# Fitting an antibody Fv to Snakin-2

The site on Snakin-2 poses a mixed chemical problem. Cysteines, glycines and small hydrophobic residues lie among two prominent arginines and an aspartate, so a binder must cover a surface with few large nonpolar side chains while also satisfying charges and exposed backbone.

Target sequence: MAVRAFLVLSLLLLSFTYEVSNVEGGVDCDGLCGVRCGAHSRPNVCMRACGTCCVRCGCVPPGTSGNREMCGRCYTDMTTHANKTKCP

Starting Fv, heavy chain (HC) then light chain (LC): VH: QVQLVQSGSELKKPGASVKVSCKASGYTFTDYFMHWVRQAPGQGLEWMGWIYPDPSRTTYADDFKGRFVFSLDTSVSTAYLQISSLKAEDTAVYYCARRDNELVSLDYWGQGTLVTVSS VL: DIVMTQSPLSLPVTPGEPASISCKSSQSLFSSSININLLAWYLQKPGQSPQLLIYWASNRASGVPDRFSGSGSGTDFTLKISRVEAEDVGVYYCKQEKHISAFGQGTKLEIK

Backbone model:
Amino acid sequence: MAVRAFLVLSLLLLSFTYEVSNVEGGVDCDGLCGVRCGAHSRPNVCMRACGTCCVRCGCVPPGTSGNREMCGRCYTDMTTHANKTKCP
Amino acid sequence: QVQLVQSGSELKKPGASVKVSCKASGYTFTDYFMHWVRQAPGQGLEWMGWIYPDPSRTTYADDFKGRFVFSLDTSVSTAYLQISSLKAEDTAVYYCARRDNELVSLDYWGQGTLVTVSS
Amino acid sequence: DIVMTQSPLSLPVTPGEPASISCKSSQSLFSSSININLLAWYLQKPGQSPQLLIYWASNRASGVPDRFSGSGSGTDFTLKISRVEAEDVGVYYCKQEKHISAFGQGTKLEIK
């Protein structure tokens, strides 16, 4: 129950937060990356890469995968963790 | 060498408009955020917002939503601040500043542009 | 809205003595995803543009003397100058980078 409630609430909050943050330009990287990485097979690796990319680029793509181009070349061209991990 | 060179001081009347330029050199202009910061006479620094070129995105602090418009001309590596319907309280020095992507901080600043609004 | 509160606002110091400036944030500046406090310190010397002193709460920017140090985490941050020199006069600002950005009110350091 807690995991399902967290996932549903996180998806709803991320949708609202992404819309508000991207419109206003403010970005909650910890929250947005939580949702972006929620389905990732290695969530800690995803969170570190997403957090680094979000702080540098001011953006997290919507959804749990894809749409990386919506955050521009800063996001699509960056690698993290000794150049091994691309921005998720 | 990263440099940000701003346009010269401006003297304007209330109701006019002004466009401050900030010409960047020594780095890839389109890879970095450009921030704008206001400092009224004898006052502290006020963050106004930022502009990012690709994709084009802007953020304005609440007090600067409306009459303040950021823009870029990437062909000449120049950022602009336009202020319309000038008021006496817009009298200030306006700074451009680059945000370094690694430091996530304003590492290079322009010299400032004084805009004076008086009758 | 994040409020950044600096103290003191005016700091007269005898040359050669230490100085300490506090910056408090109404919300945490710690990013759990990257384990960094997103706070910077800037100095504006008289008649000059601001310059970056400290990033990530405690890292000195290039060319900044090691008498400057930053510390703190979460909501409470401190800038220290171990021995104030005449060239250190000016206004010191903290600025958070985690949320919509904001400066503290500034601390004017003067030689007395």

All structures here are models, and every stated effect on binding comes from a calculation on the interface rather than from an experiment. Numbering is sequential along each chain, and residues without an HC or LC label belong to the target.

In the starting model, HC D31 and HC D54 form salt bridges with R73, and HC E102 forms one with R56. LC S31, LC S32 and LC S33 hydrogen-bond to D30, which also pairs with LC K98. LC I34, LC L38 and HC V104 gather around V55. Each mutant is built on the running best and compared with it.

## The surface around V55, R56 and C57

HC R57->Q / LC F30->P is predicted to diminish binding sharply. HC R57, in CDR-H2, hydrogen-bonds to the backbone of C57 and G58, while LC F30, in CDR-L1, only grazes D30. The mutant cannot be placed reliably on the target. Glutamine may fall short of that backbone, or proline may distort CDR-L1.

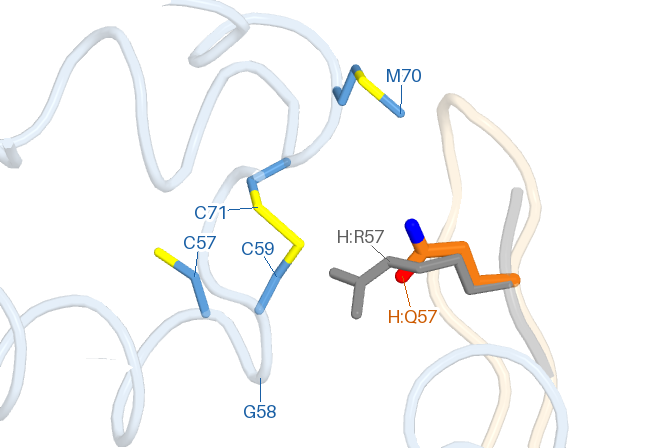
HC R57->Q, laid onto the earlier design's pose near C57, G58 and C59, with the old side chain gray, the new one orange and target residues blue. Here and below, any dashes link polar atoms that lie close in one sampled model; the text counts only contacts that most of the models share.

HC W50->Y leaves predicted binding essentially unchanged. The CDR-H2 tryptophan rests against G25, whereas the smaller tyrosine only brushes it, and the salt bridge from HC E102 to R56 disappears. Neither contact seems indispensable in this setting, and the starting design remains the running best.

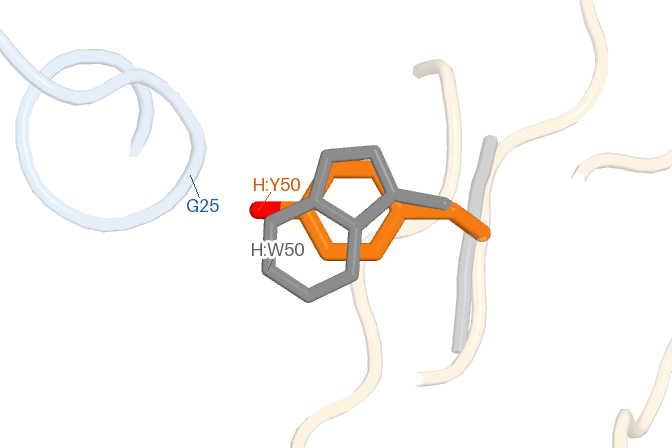
HC W50->Y beside target G25.

HC R99->P / LC I34->L underperforms in silico. HC R99, in CDR-H3, lies against R56 and hydrogen-bonds to the backbone of V55 and R56. LC I34 covers G51, T52 and V55. Proline cannot donate those hydrogen bonds, and leucine branches differently from isoleucine. Either could matter, but the model yields no dependable arrangement to inspect.

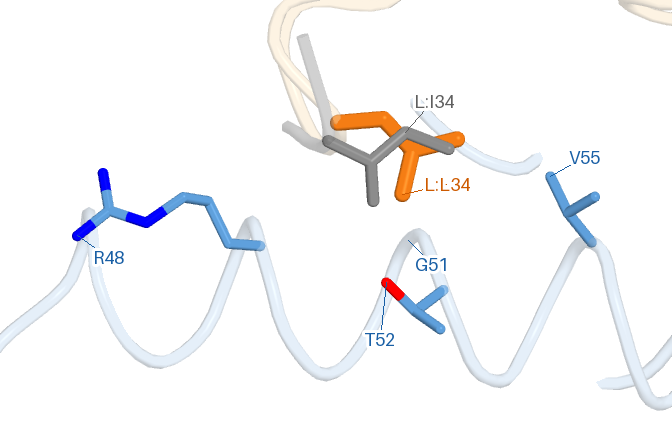
LC I34->L near target R48, G51, T52 and V55.

The calculation is indifferent to HC F33->M. The CDR-H1 phenylalanine sits against C57, while methionine makes only glancing contact with C57 and G58, and LC S32 loses a hydrogen bond to D30. A flexible nonpolar side chain appears to be an adequate stand-in for the ring, but it is not carried forward.

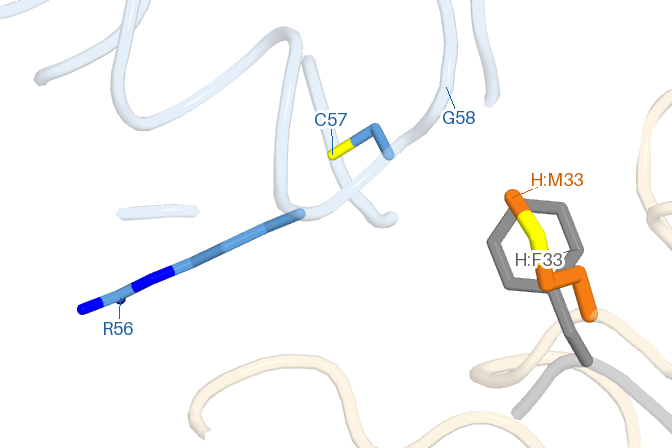
HC F33->M near target R56, C57 and G58.

HC D54->E / HC N101->H performs on a par with the running best in silico. The longer acid in CDR-H2 gives up the salt bridge to R73, while the CDR-H3 histidine settles against R56 and C74, where asparagine only skimmed R56. HC Y52, HC P55 and HC R57 gain contacts, but LC S31, LC S32 and LC S33 each lose a hydrogen bond to D30. Gains on one chain may offset losses on the other.

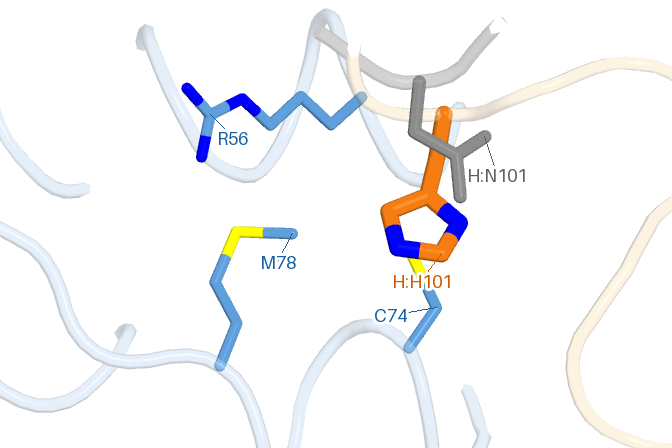
HC N101->H near target R56, C74 and M78.

HC R99->Q / LC L38->V is disfavored by the calculation. Both substitutions shorten side chains that reach V55: the arginine bonds to its backbone and the CDR-L1 leucine touches it through nonpolar contact. No trustworthy binding geometry emerges, so lost reach is a plausible but unconfirmed explanation.

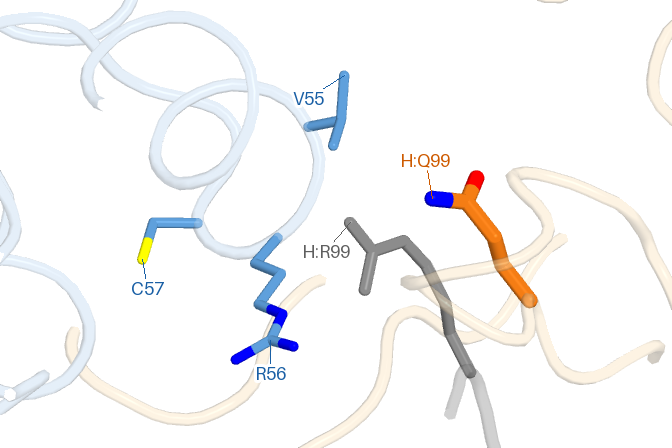
HC R99->Q near target V55, R56 and C57.

HC D54->N / HC R99->W is predicted to destabilize the complex severely. Asparagine removes a charge that pairs with R73, and tryptophan puts a rigid ring where arginine offers several donors to the V55 and R56 backbone. The docking is again uncertain. Proline, glutamine and tryptophan at HC 99 all accompany a decline, which suggests that arginine matters, although each comes with a second substitution.

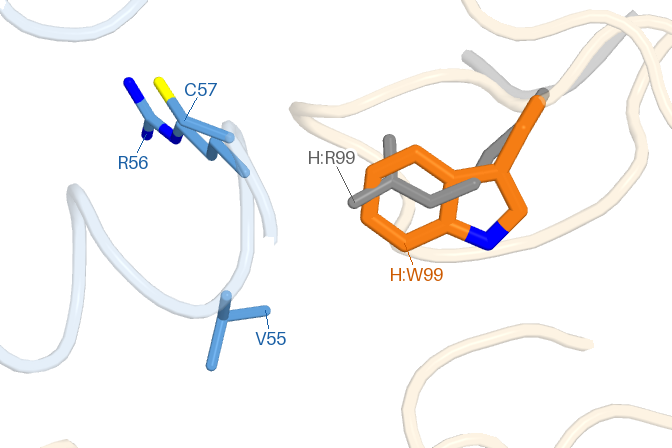
HC R99->W, overlaid on the earlier design's pose, near target V55, R56 and C57.

## CDR-H2 and the light-chain loops

HC Y52->I / LC S33->G has no clear effect on computed binding. At HC 52, a faint contact with C74 gives way to one with C57. Glycine loses the hydrogen bonds of LC S33 to D30 and most of its contact with M47. Two more bonds to D30 and the HC E102 salt bridge also go, while HC D54 gains a bond to the R73 backbone. The contacts do not explain why so many losses cost so little, and the running best stays as it is.

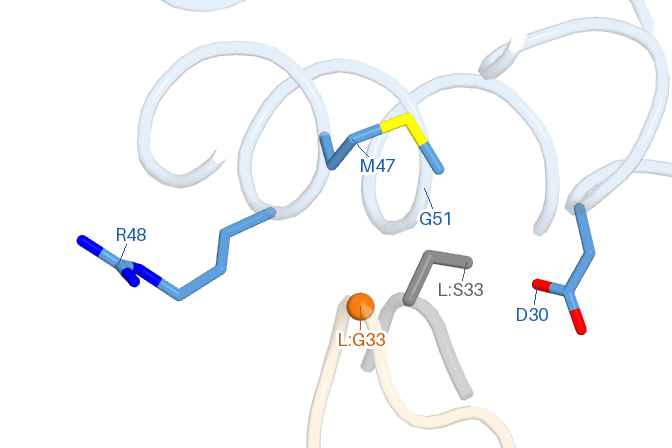
LC S33->G near target D30, M47, R48 and G51.

HC P55->Y / LC S31->R underperforms by a wide margin in silico. The CDR-H2 proline lies against G72, and the CDR-L1 serine hydrogen-bonds to D30. Arginine could in principle pair with that aspartate, but the model finds no convincing way to seat the mutant. Either larger side chain may crowd the interface, and losing proline may loosen CDR-H2.

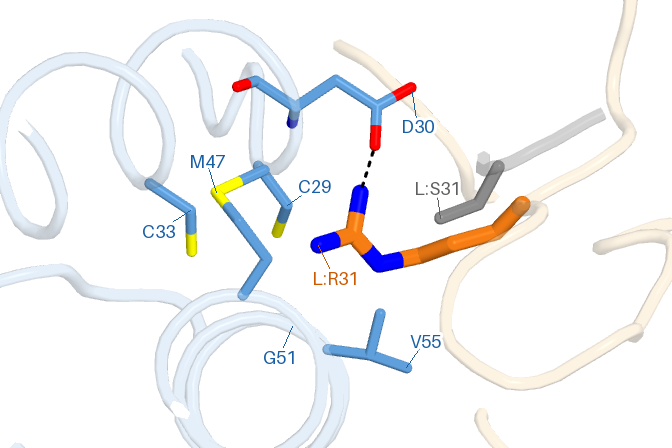
LC S31->R near target D30, M47, G51 and V55.

LC S31->I / LC H99->F is predicted to boost binding. Isoleucine trades the serine's hydrogen bond to D30 for nonpolar contact with V55. In CDR-L3, phenylalanine lightly touches G26, where histidine had no consistent partner. The salt bridge from LC K98 to D30 is lost. Fuller burial of V55 may outweigh the polar contacts given up, though the two substitutions cannot be credited separately. Both enter the running best.

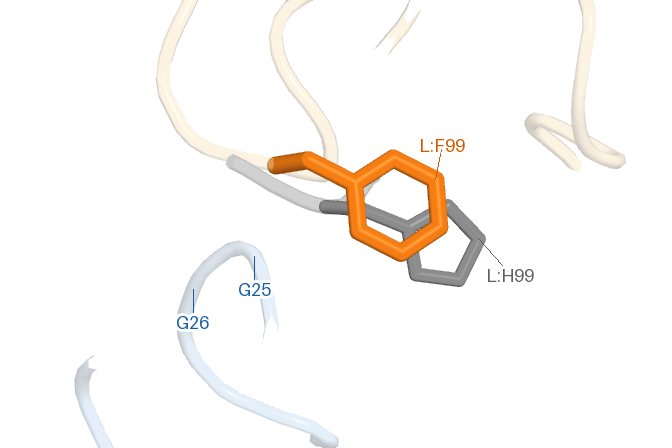
LC H99->F near target G25 and G26.

The calculation favors LC I100->P. In the running best, this CDR-L3 isoleucine only skims G25 and G26, and proline skims G26 alone, so added contact does not account for the gain. Proline restricts the backbone and may hold the loop in a shape that suits the target. It is carried forward.

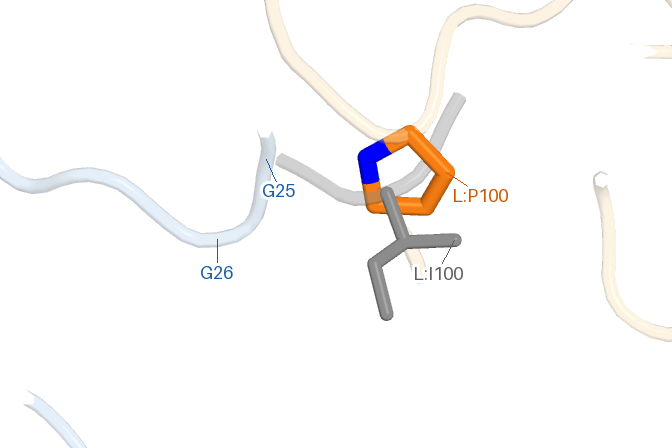
LC I100->P near target G25 and G26.

## CDR-H1 and CDR-H2 against the cysteines

HC F33->D / HC R57->K is strongly disfavored by the calculation. By now HC F33 rests on C74, and HC R57 makes only light contact with C57, C71 and G72. The mutant has no well-defined placement. A carboxylate against a nonpolar cysteine surface is the more obvious liability, though a cost from lysine cannot be excluded.

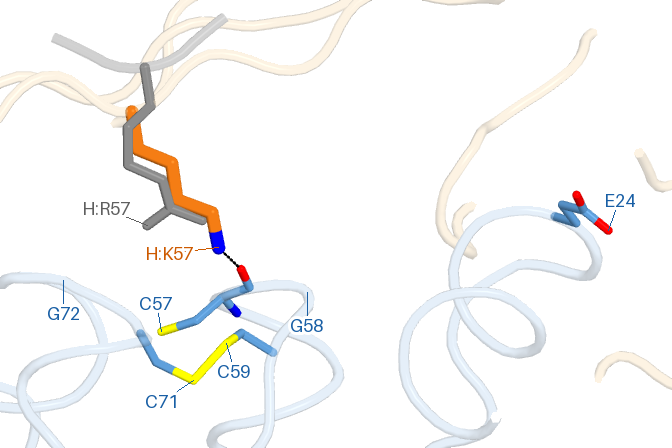
HC R57->K near target C57, G58, C71 and G72.

HC D31->E / HC F33->L is predicted to diminish binding greatly. Glutamate keeps the salt bridge to R73 but comes close to the like charge of D77. Leucine leaves C74 and only brushes R56 and C57. HC Y52, HC N101 and LC F99 gain contacts, while HC T30 and HC N101 lose backbone hydrogen bonds and HC R99 no longer lies against R56. Repulsion and poorer cysteine coverage may both contribute. Since methionine was tolerated at HC 33 earlier, loss of the ring alone is a doubtful explanation.

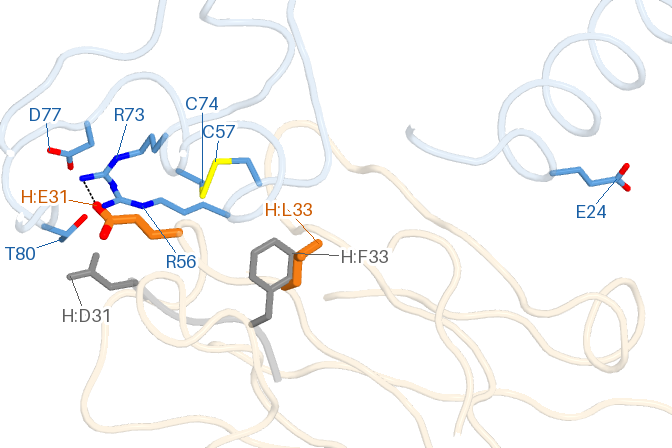
HC F33->L and HC D31->E near target R56, C57, R73, C74 and D77.

## The CDR3 loops and the rim of the site

HC L103->I / LC K98->G is predicted to stabilize the complex. Neither position contacts the target consistently, before or after, but the neighbouring LC F99 now lies against V27. The effect is probably indirect: glycine may let CDR-L3 adjust, removing a lysine that no longer pairs with D30 may help, or isoleucine may subtly reshape CDR-H3. The pair joins the running best.

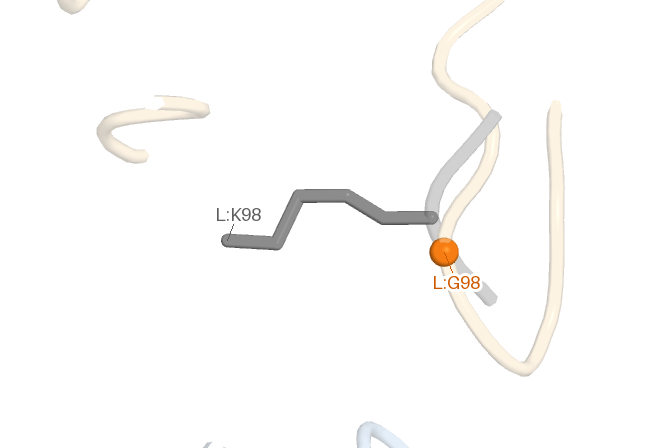
LC K98->G, with no target residue close enough to be drawn.

LC P100->N underperforms the running best in silico. Proline touches G25 and G26 lightly, and asparagine has no lasting contact. LC F99 loses both its side-chain contact and its backbone hydrogen bond with V27, and HC F33 comes away from C57. A new hydrogen bond from HC Y52 to R73 apparently does not compensate. With proline favored over both isoleucine and asparagine, its role may be to position LC F99.

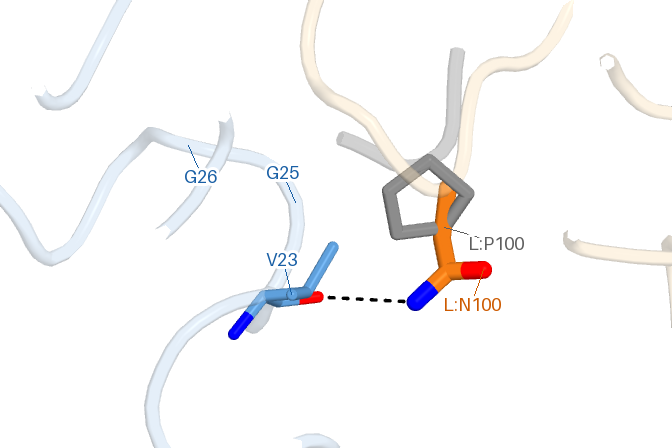
LC P100->N near target V23, G25 and G26.

HC T30->I / LC S32->D is neutral in the calculation. The CDR-H1 isoleucine keeps the backbone hydrogen bond to R73 and adds side-chain contact with it. Aspartate keeps the backbone bond to D30 but loses the one from serine's hydroxyl. The gain and loss may cancel, and neither substitution is kept.

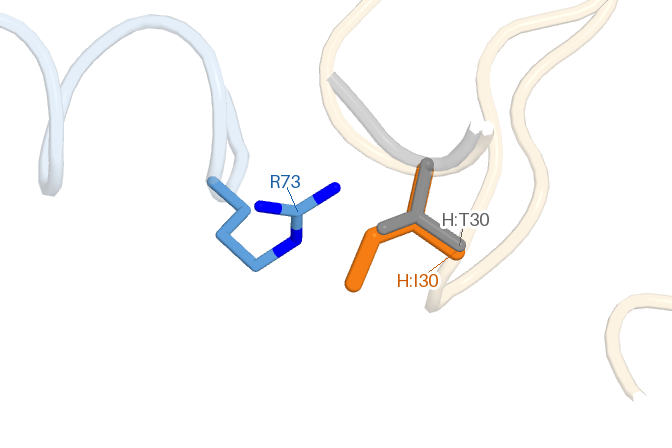
HC T30->I beside target R73.

## The whole interface

The best design overall carries HC L103->I and LC S31->I / K98->G / H99->F / I100->P. It far outperforms the start in silico, and its modelled interface is of moderate confidence.

Final sequence: VH: QVQLVQSGSELKKPGASVKVSCKASGYTFTDYFMHWVRQAPGQGLEWMGWIYPDPSRTTYADDFKGRFVFSLDTSVSTAYLQISSLKAEDTAVYYCARRDNEIVSLDYWGQGTLVTVSS VL: DIVMTQSPLSLPVTPGEPASISCKSSQSLFISSININLLAWYLQKPGQSPQLLIYWASNRASGVPDRFSGSGSGTDFTLKISRVEAEDVGVYYCKQEGFPSAFGQGTKLEIK

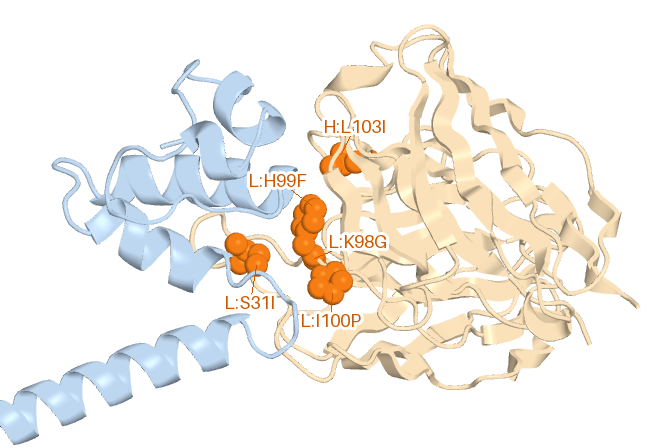
The final complex, with the target pale blue, the Fv pale orange and side chains that differ from the start as orange spheres.

## What Snakin-2 wants from a binder

The predictions favor aliphatic cover over V55, supplied by LC I31, LC I34, LC L38 and HC V104, and nonpolar cover over C57 and C74 from HC F33. They also favor a CDR-L3 with glycine at LC 98 and proline at LC 100, in which LC F99 bonds to the V27 backbone and lies against V27, R56, C57 and G58.

Around this core, the best model uses arginine at HC 99 to bond to the V55 and R56 backbone. HC D31 pairs with R73, which also bonds to the backbone of HC T30, HC P53 and HC D54. HC E102 engages R56 and H81, and LC S32 and LC S33 meet D30. The bonds to D30 and the R56 salt bridge seem more negotiable, since several mutants lose some of them at little computed cost.

The calculation disfavors asparagine at LC 100. On the weaker evidence of paired substitutions, it also argues against replacing HC R99 or HC R57, putting aspartate or leucine at HC 33, extending the acid at HC 31 toward D77, and introducing tyrosine at HC 55 or arginine at LC 31.